Q: The target is the YjbR protein from Actinomycetes: MNIDEVSRAALSLAGVRESSRAGRLKWALDGRLVARQIDDESVVIRTDFAEREQVLRAHPTTFFVPPRFDAHMMVVARLPDADPAAVTAAIHAAWELQRSA

The starting nanobody, numbered sequentially along its chain, is: QVQLVETGGGSVQAGDSLTLSCAASERIPISYVLGWYRQVPGKEREPVAALFLATGITNYADSVEGRFTISRDNAKNTMYLRMSSLKPEDTAVYYCAADEIPIDFNEWDYWGQGTQVTVSS

This is the structural model for those sequences.
């Protein structure tokens, strides 16, 4: 999976907008984070802690949480090694979370 | 656009206490992290404290843990840094910052313009 595929998945969701800062992409609903690019091969996806635990358990090769982000409600996906269906589902769940917020 | 404004800086003596305020122009979403950074001239900004709004979790730099307290007044859109037992090495410009998930130190969405704290021996 690559950044263009993440962008297509995020922009397919109603009201999601893409922006760029310092050469990195961000996808947000009304300014609330859905996903954010870390580098050329990795993205942060917004979660709550319950969903974070679920996706880390179900897809341990796709998702991880670096120690510096332990207190954040998110996961990181490394796109070259990712299950694309798992990443797309996580992006959709982030959008549902932000719709409810 | 959220605007952040620091107040409460000044000159104090070693051992004194000082409280900094950071007022936000509008309500910051609960998904955000609020932070304090400081910068000594000629050095990079360094993290001081963070408050995760959704959980209330706080983190502190080792050099300030036990002396500084970050807090927020939800009703006033204001966060605080209470600094006690100040040392000359705490002398710096202090910045408040806000971001939902800060990737790097220099890439927070919003920054204040800073307030000077000077601690004399």
């Amino acid at each position: 999976m690559n950044i263009d595929e993440v962008s297509r998945a995020a922009l397919s969701l109603a009201g999601v907008r893409e922006s760029s800062r310092a050469g990195r992409l961000k996808w947000a609903l009304d300014g609330r984070l859905v996903a954010r690019q870390i580098d050329d091969e990795s993205v942060v996806i917004r979660t709550d802690f319950a969903e974070r635990e679920q996706v880390l358990r179900a897809h341990p090769t796709t998702f991880f949480v670096p120690p510096r982000f332990d207190a954040h409600m998110m996961v990181v996906a490394r796109l070259p090694d990712a299950d694309p269906a798992a990443v797309t589902a996580a992006i959709h769940a982030a959008w549902e979370l932000q719709r409810s917020a | 656009q959220v605007q952040l404004v620091e107040t409460g800086g000044g000159s104090v003596q070693a051992g004194d206490s000082l409280t900094l305020s950071c007022a936000a122009s509008e309500r910051i979403p609960i998904s955000y992290v609020l932070g304090w950074y400081r910068q000594v001239p000629g050095k990079e900004r360094e993290p001081v404290a963070a408050l995760f709004l959704a959980t209330g979790i706080t983190n502190y730099a080792d050099s300030v843990e036990g002396r500084f307290t970050i807090s927020r007044d939800n009703a006033k859109n204001t966060m605080y840094l209470r600094m006690s037992s100040l040392k000359p090495e705490d002398t710096a410009v202090y910045y408040c910052a806000a971001d939902e998930i800060p990737i790097d130190f220099n890439e927070w969405d919003y920054w204040g313009q800073g307030t000077q704290v000077t601690v004399s021996s």

A: Every structure described here, and every gain or loss in binding, is computed rather than measured.

Q: With Phe52→Pro, Ile101→Leu and Trp108→Phe, does the nanobody still hold onto the target as well as before?

A: No, it is predicted to hold on less well. In the starting binder, Phe52 in CDR2 rests against target Ala71 and His72. Ile101 in CDR3 nestles among target Leu33, Val44, Phe69 and Met74, with a backbone hydrogen bond to Arg36, while Trp108 only grazes target Arg21. The variant cannot be placed reliably. Disturbed nonpolar packing is plausible, but no single substitution can be blamed.

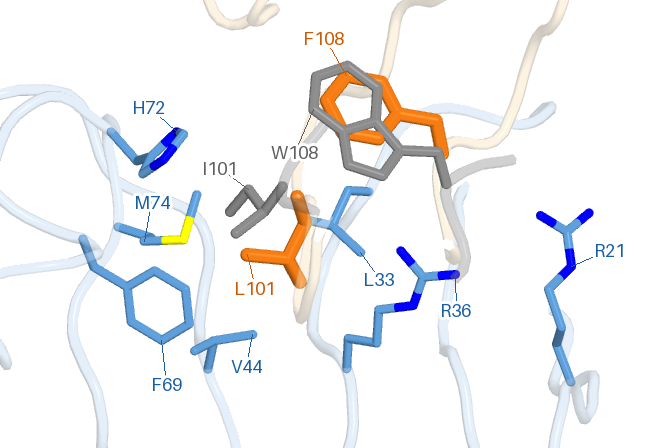
Ile101→Leu and Trp108→Phe, with old side chains gray, new ones orange, and target residues including Arg21, Leu33, Phe69 and Met74 blue. In every panel, a dashed line is a polar contact in that particular model; a bond that most other predictions lack is treated as absent in the text.

Q: Do Asp99→Glu, Glu100→Tyr and Asp109→Trp make the association less stable?

A: Yes, the modelled association becomes less stable. These CDR3 acids face a positively charged surface. Asp99 forms a salt bridge with target Arg36, Glu100 with target Arg46, and Asp109 with target Arg21, Lys26 and Arg36. The new contacts are uncertain, but trading two acids for bulky aromatics probably sacrifices much of that charge pairing.

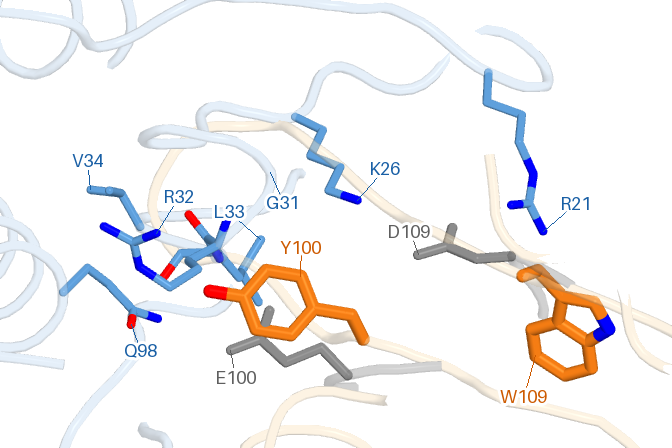
Glu100→Tyr and Asp109→Trp, overlaid on the earlier pose near target Arg21, Lys26, Leu33 and Gln98.

Q: Is it a worse binder after Ser31→Ile, Asp104→Glu and Asp109→Arg?

A: Yes, it is predicted to bind worse. Binder Ser31 and Asp104 only brush target Arg46 and Arg24, respectively. No dependable structure emerges, but the likeliest problem is the charge reversal at 109, which would point an arginine toward three positive target residues.

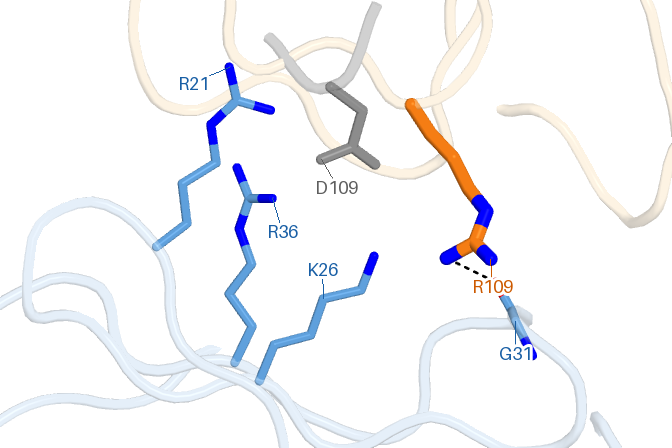
Asp109→Arg with target Arg21, Lys26, Gly31 and Arg36.

Q: Does the variant with Phe52→Ser alone hold on as well as before?

A: No, its computed hold is weaker. Serine is small and polar, so it probably cannot replace the ring's packing against target Ala71 and His72, although where it would sit is unresolved.

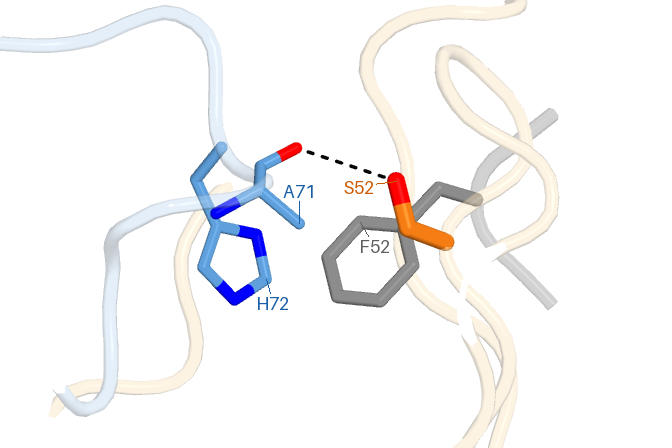
Phe52→Ser with target Ala71 and His72.

Q: Does combining Phe52→Ser with Glu107→Gln destabilize the association?

A: Yes, it is predicted to be less stable than the start. Binder Glu107 makes a backbone hydrogen bond to target Arg21 and a salt bridge to Arg24. Neutral glutamine cannot form that bridge, but its own cost is unclear, since the variant has no trustworthy placement and Phe52→Ser already loses by itself.

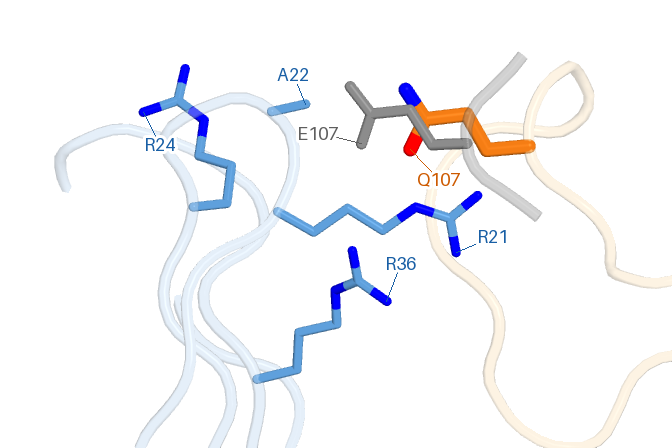
Glu107→Gln with target Arg21, Ala22, Arg24 and Arg36.

Q: Is the nanobody a worse binder after Pro102→Ala?

A: Yes, it is expected to bind worse, so the start remains the best design so far. Binder Pro102 lies against target His72. Alanine's contacts are undetermined, but it offers less surface and more backbone freedom, which may loosen CDR3 beside Ile101.

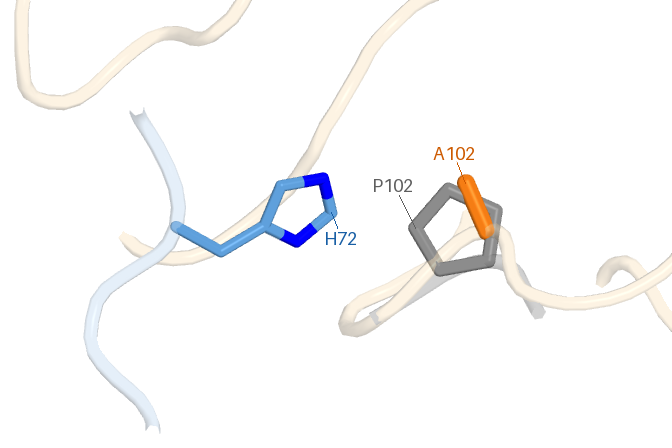
Pro102→Ala with target His72.

Q: Does the Thr55→Lys variant still hold onto the target as well?

A: Yes, and even better in the prediction, making it the best design so far. Threonine at this CDR2 position touches target Phe49. The longer lysine keeps that contact, reaches target Ala71 and forms a salt bridge with Asp70, which seems to outweigh its closeness to the target's positive Arg52. Elsewhere, binder Ser31 gains a hydrogen bond to target Arg46, and binder Ala54 settles against Phe49.

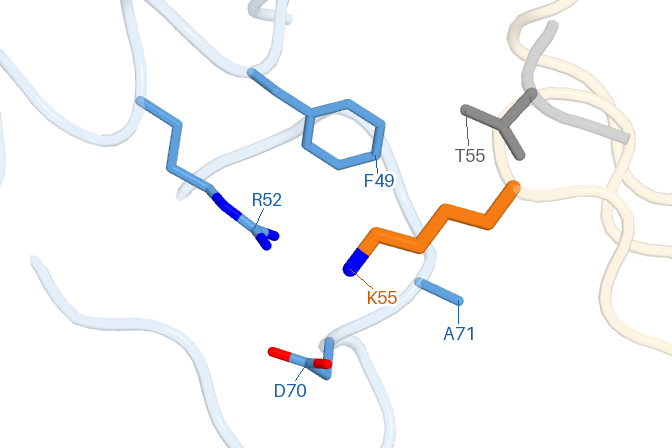
Thr55→Lys with target Phe49, Arg52, Asp70 and Ala71.

Q: With Lys55 carried forward, do Tyr32→Pro and Phe52→Pro make the association less stable?

A: Yes, it is computed to be far less stable. Binder Tyr32 in CDR1 has no consistent target contact, while Phe52 leans on target Ala71 and His72. The variant's arrangement is uncertain. Prolines restrict the backbone, so they may distort these loops in addition to removing the ring at 52.

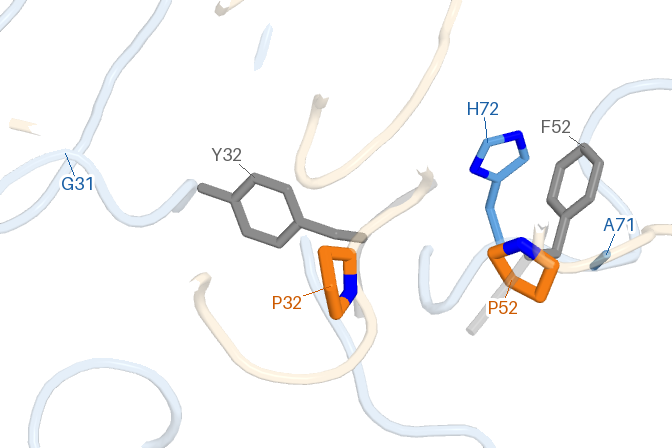
Phe52→Pro and Tyr32→Pro, overlaid on the earlier pose near target Gly31, Ala71 and His72.

Q: Does Trp108→Asp give a worse binder than the best design so far?

A: Yes, predicted binding is far worse. In the Lys55 design, binder Trp108 hydrogen bonds to target Arg21 through its backbone. An acid might seem suited to that neighbour, yet the variant finds no convincing position. The contacts do not explain this, though a large aromatic side chain may support the shape of CDR3.

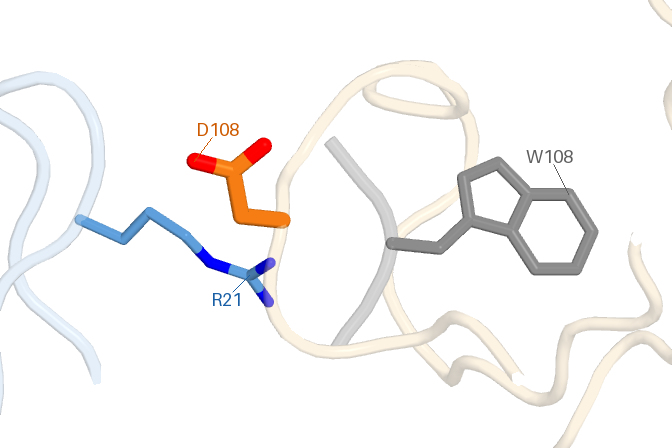
Trp108→Asp, overlaid on the earlier pose beside target Arg21.

Q: With Ser31→Asp, Lys55→Ala and Glu107→Tyr, does it hold on as well as before?

A: No, its modelled hold is much weaker. Binder Ser31 hydrogen bonds to target Arg46, and Glu107 at this stage only skims target Arg21 and Ala22. Alanine at 55 lacks the reach and charge to pair with target Asp70. That may contribute, but the three effects cannot be separated, and the new contacts are unknown.

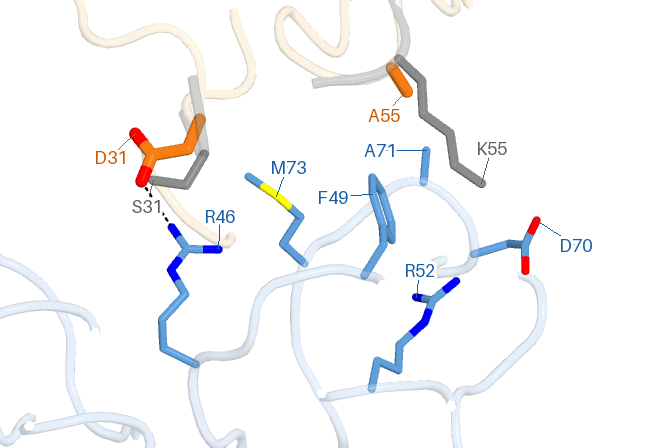
Lys55→Ala and Ser31→Asp with target residues including Arg46, Phe49, Asp70 and Ala71.

Q: Does Ser31→Gln make the association less stable?

A: No, the predicted association becomes more stable, and Gln31 joins Lys55 in the best design so far. Glutamine lies against target Arg46 instead of hydrogen bonding to it. Binder Glu107 regains its salt bridge with target Arg24, while binder Glu100 loses a hydrogen bond to target Gln98. The benefit may therefore come from a small adjustment across the interface.

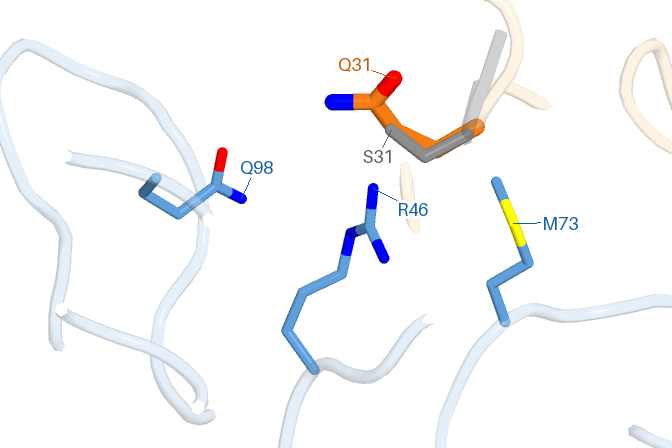
Ser31→Gln with target Arg46, Met73 and Gln98.

Q: Is it a worse binder after Gln31→Asp, Ile101→Arg and Asp104→Trp?

A: Yes, it is computed to bind far worse. Beforehand, binder Gln31 touches target Arg46, Ile101 fills the hydrophobic patch around target Val44 and Phe69, and Asp104 pairs with target Arg24. There is no reliable model of the new interface, but putting a charge into that patch and removing a salt bridge could both be costly.

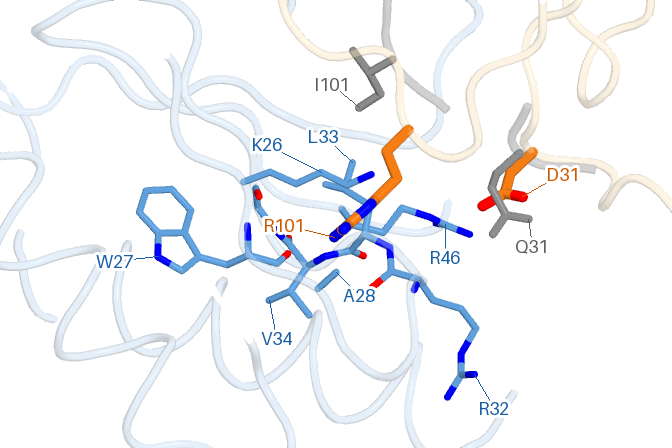
Ile101→Arg and Gln31→Asp, overlaid on the earlier pose near target Lys26, Arg32, Leu33 and Arg46.

Q: Does the Ile57→Arg variant keep its hold on the target?

A: No, it is predicted to hold on far less well. Binder Ile57 in CDR2 makes only glancing contact with target Ala71, and the arginine's partners cannot be assigned. The contacts leave this loss unexplained in a binder carrying Gln31, Phe52 and Lys55.

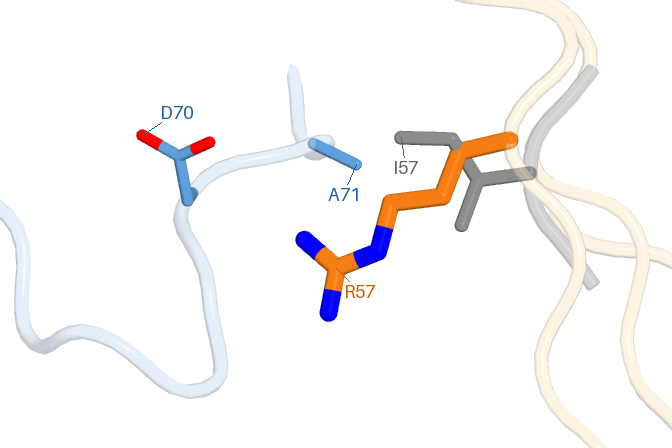
Ile57→Arg with target Asp70 and Ala71.

Q: Does Tyr32→Trp destabilize the association?

A: Yes, the modelled association is far less stable. Neither ring at binder position 32 touches the target consistently, and binder Glu100 even recovers its hydrogen bond to target Gln98. Nothing in these contacts accounts for the drop.

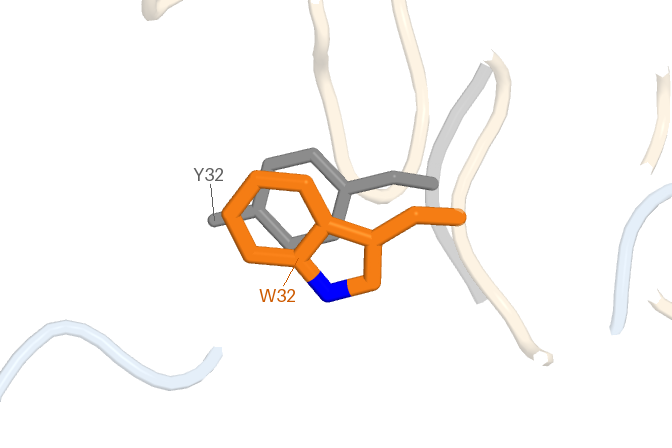
Tyr32→Trp, with no target residue close enough to draw.

Q: Is the nanobody a worse binder after Val33→Trp, Phe52→Tyr and Ile57→Val?

A: Yes, it is expected to bind much worse. All three binder positions face one target loop: Val33 grazes His72, Ile57 grazes Ala71, and Phe52 presses on both. Larger side chains at 33 and 52 might crowd that loop, though the variant's geometry is too uncertain to tell.

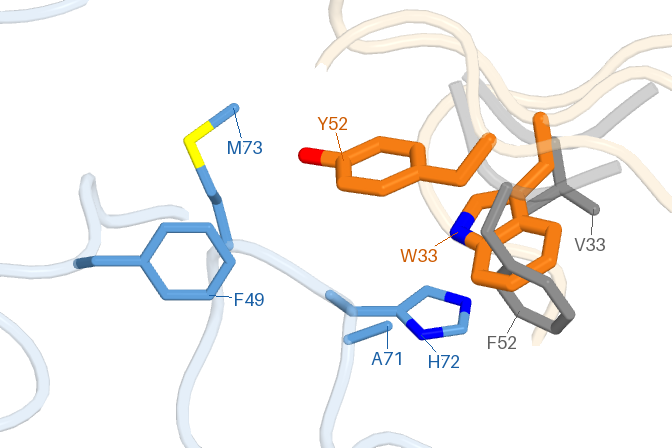
Phe52→Tyr and Val33→Trp with target Phe49, Ala71, His72 and Met73.

Q: With Gln31→Ser, Phe52→Ile and Ile57→Arg, does it still hold on as well?

A: Yes, and it is predicted to hold on even better, so all three are carried forward. Binder Ser31 again hydrogen bonds to target Arg46, as does Glu100 to target Gln98. Ile52 preserves the packing against target Ala71 and His72, so that contact needs no ring. Arg57 rests on Ala71 and takes over the salt bridge to target Asp70 from Lys55, which is no longer close to target Arg52.

Since Ile57→Arg alone is strongly unfavorable, its effect depends on the accompanying substitutions. Perhaps the smaller Ile52 leaves room for it, but no variant isolates that pairing.

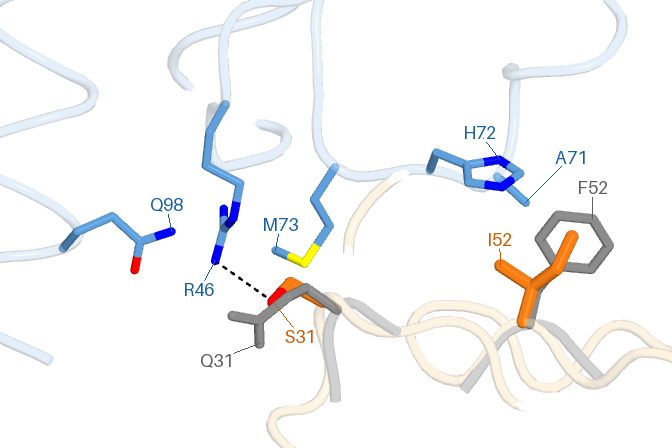
Phe52→Ile and Gln31→Ser with target Arg46, Ala71, His72, Met73 and Gln98.

Q: Do Tyr32→Trp and Trp108→Phe make that design's association less stable?

A: No, the computed association becomes more stable, and both are kept. Binder Trp32, like the tyrosine, only brushes target Gly31. Phe108 makes a backbone hydrogen bond to target Arg21, which Trp108 scarcely reaches in the preceding design. The smaller aromatic may help CDR3 settle, but neither substitution can take sole credit, and the contacts do not show why Trp32 is acceptable here after its earlier loss.

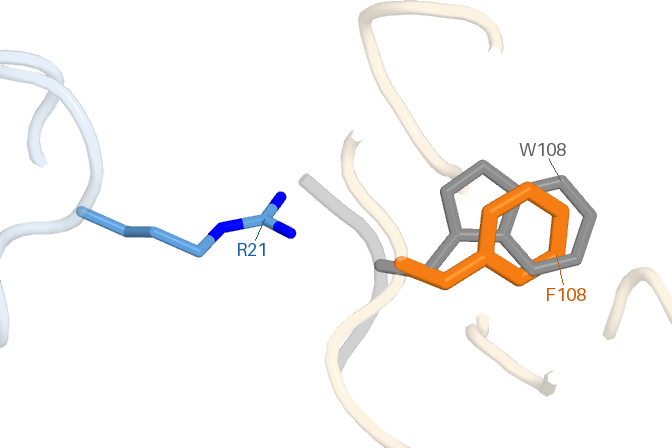
Trp108→Phe with target Arg21.

Q: Which design is best overall?

A: This last one, which has a confidently modelled interface and is predicted to bind far better than the start. It carries Tyr32→Trp, Phe52→Ile, Thr55→Lys, Ile57→Arg and Trp108→Phe, with serine restored at 31.

Its sequence is: QVQLVETGGGSVQAGDSLTLSCAASERIPISWVLGWYRQVPGKEREPVAALILAKGRTNYADSVEGRFTISRDNAKNTMYLRMSSLKPEDTAVYYCAADEIPIDFNEFDYWGQGTQVTVSS

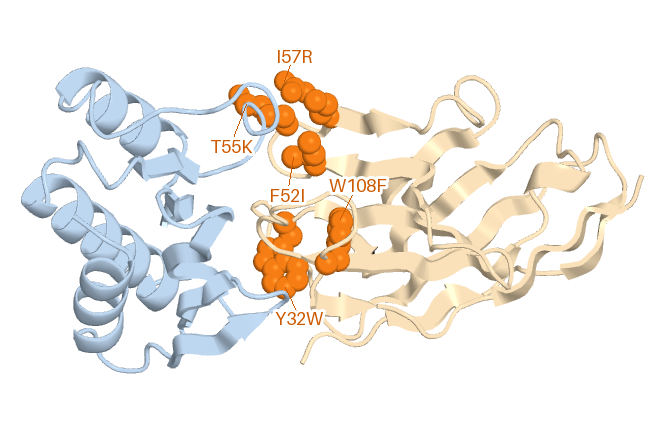
The final complex, with the target pale blue, the binder pale orange, and side chains that differ from the start as orange spheres.

Q: What does this target want from a binder?

A: The predictions favor an acidic CDR3 around a hydrophobic core. Binder Asp99, Glu100, Asp104, Glu107 and Asp109 meet the target's Arg21, Arg24, Lys26, Arg36 and Arg46. Ile101 fits among target Leu33, Val44, Phe69, His72 and Met74, and Ile103 lies against target Arg36 and Ile38. Proline at 102 and an aromatic at 108 are preferred, possibly for loop shape.

In CDR2, they favor a nonpolar residue at 52 against target Ala71 and His72, lysine at 55 along target Phe49, and arginine at 57 paired with target Asp70, the last only alongside Ile52 and Ser31. In CDR1, serine or glutamine at 31 suits target Arg46.

They disfavor serine at 52, alanine at 102 and aspartate at 108. Combinations that remove CDR3 acids, replace Ile101 or put proline at 52 also fare poorly, though individual blame is less certain. Arg57 and Trp32 call for care, since each lowers predicted binding when introduced alone yet appears in a favored combination.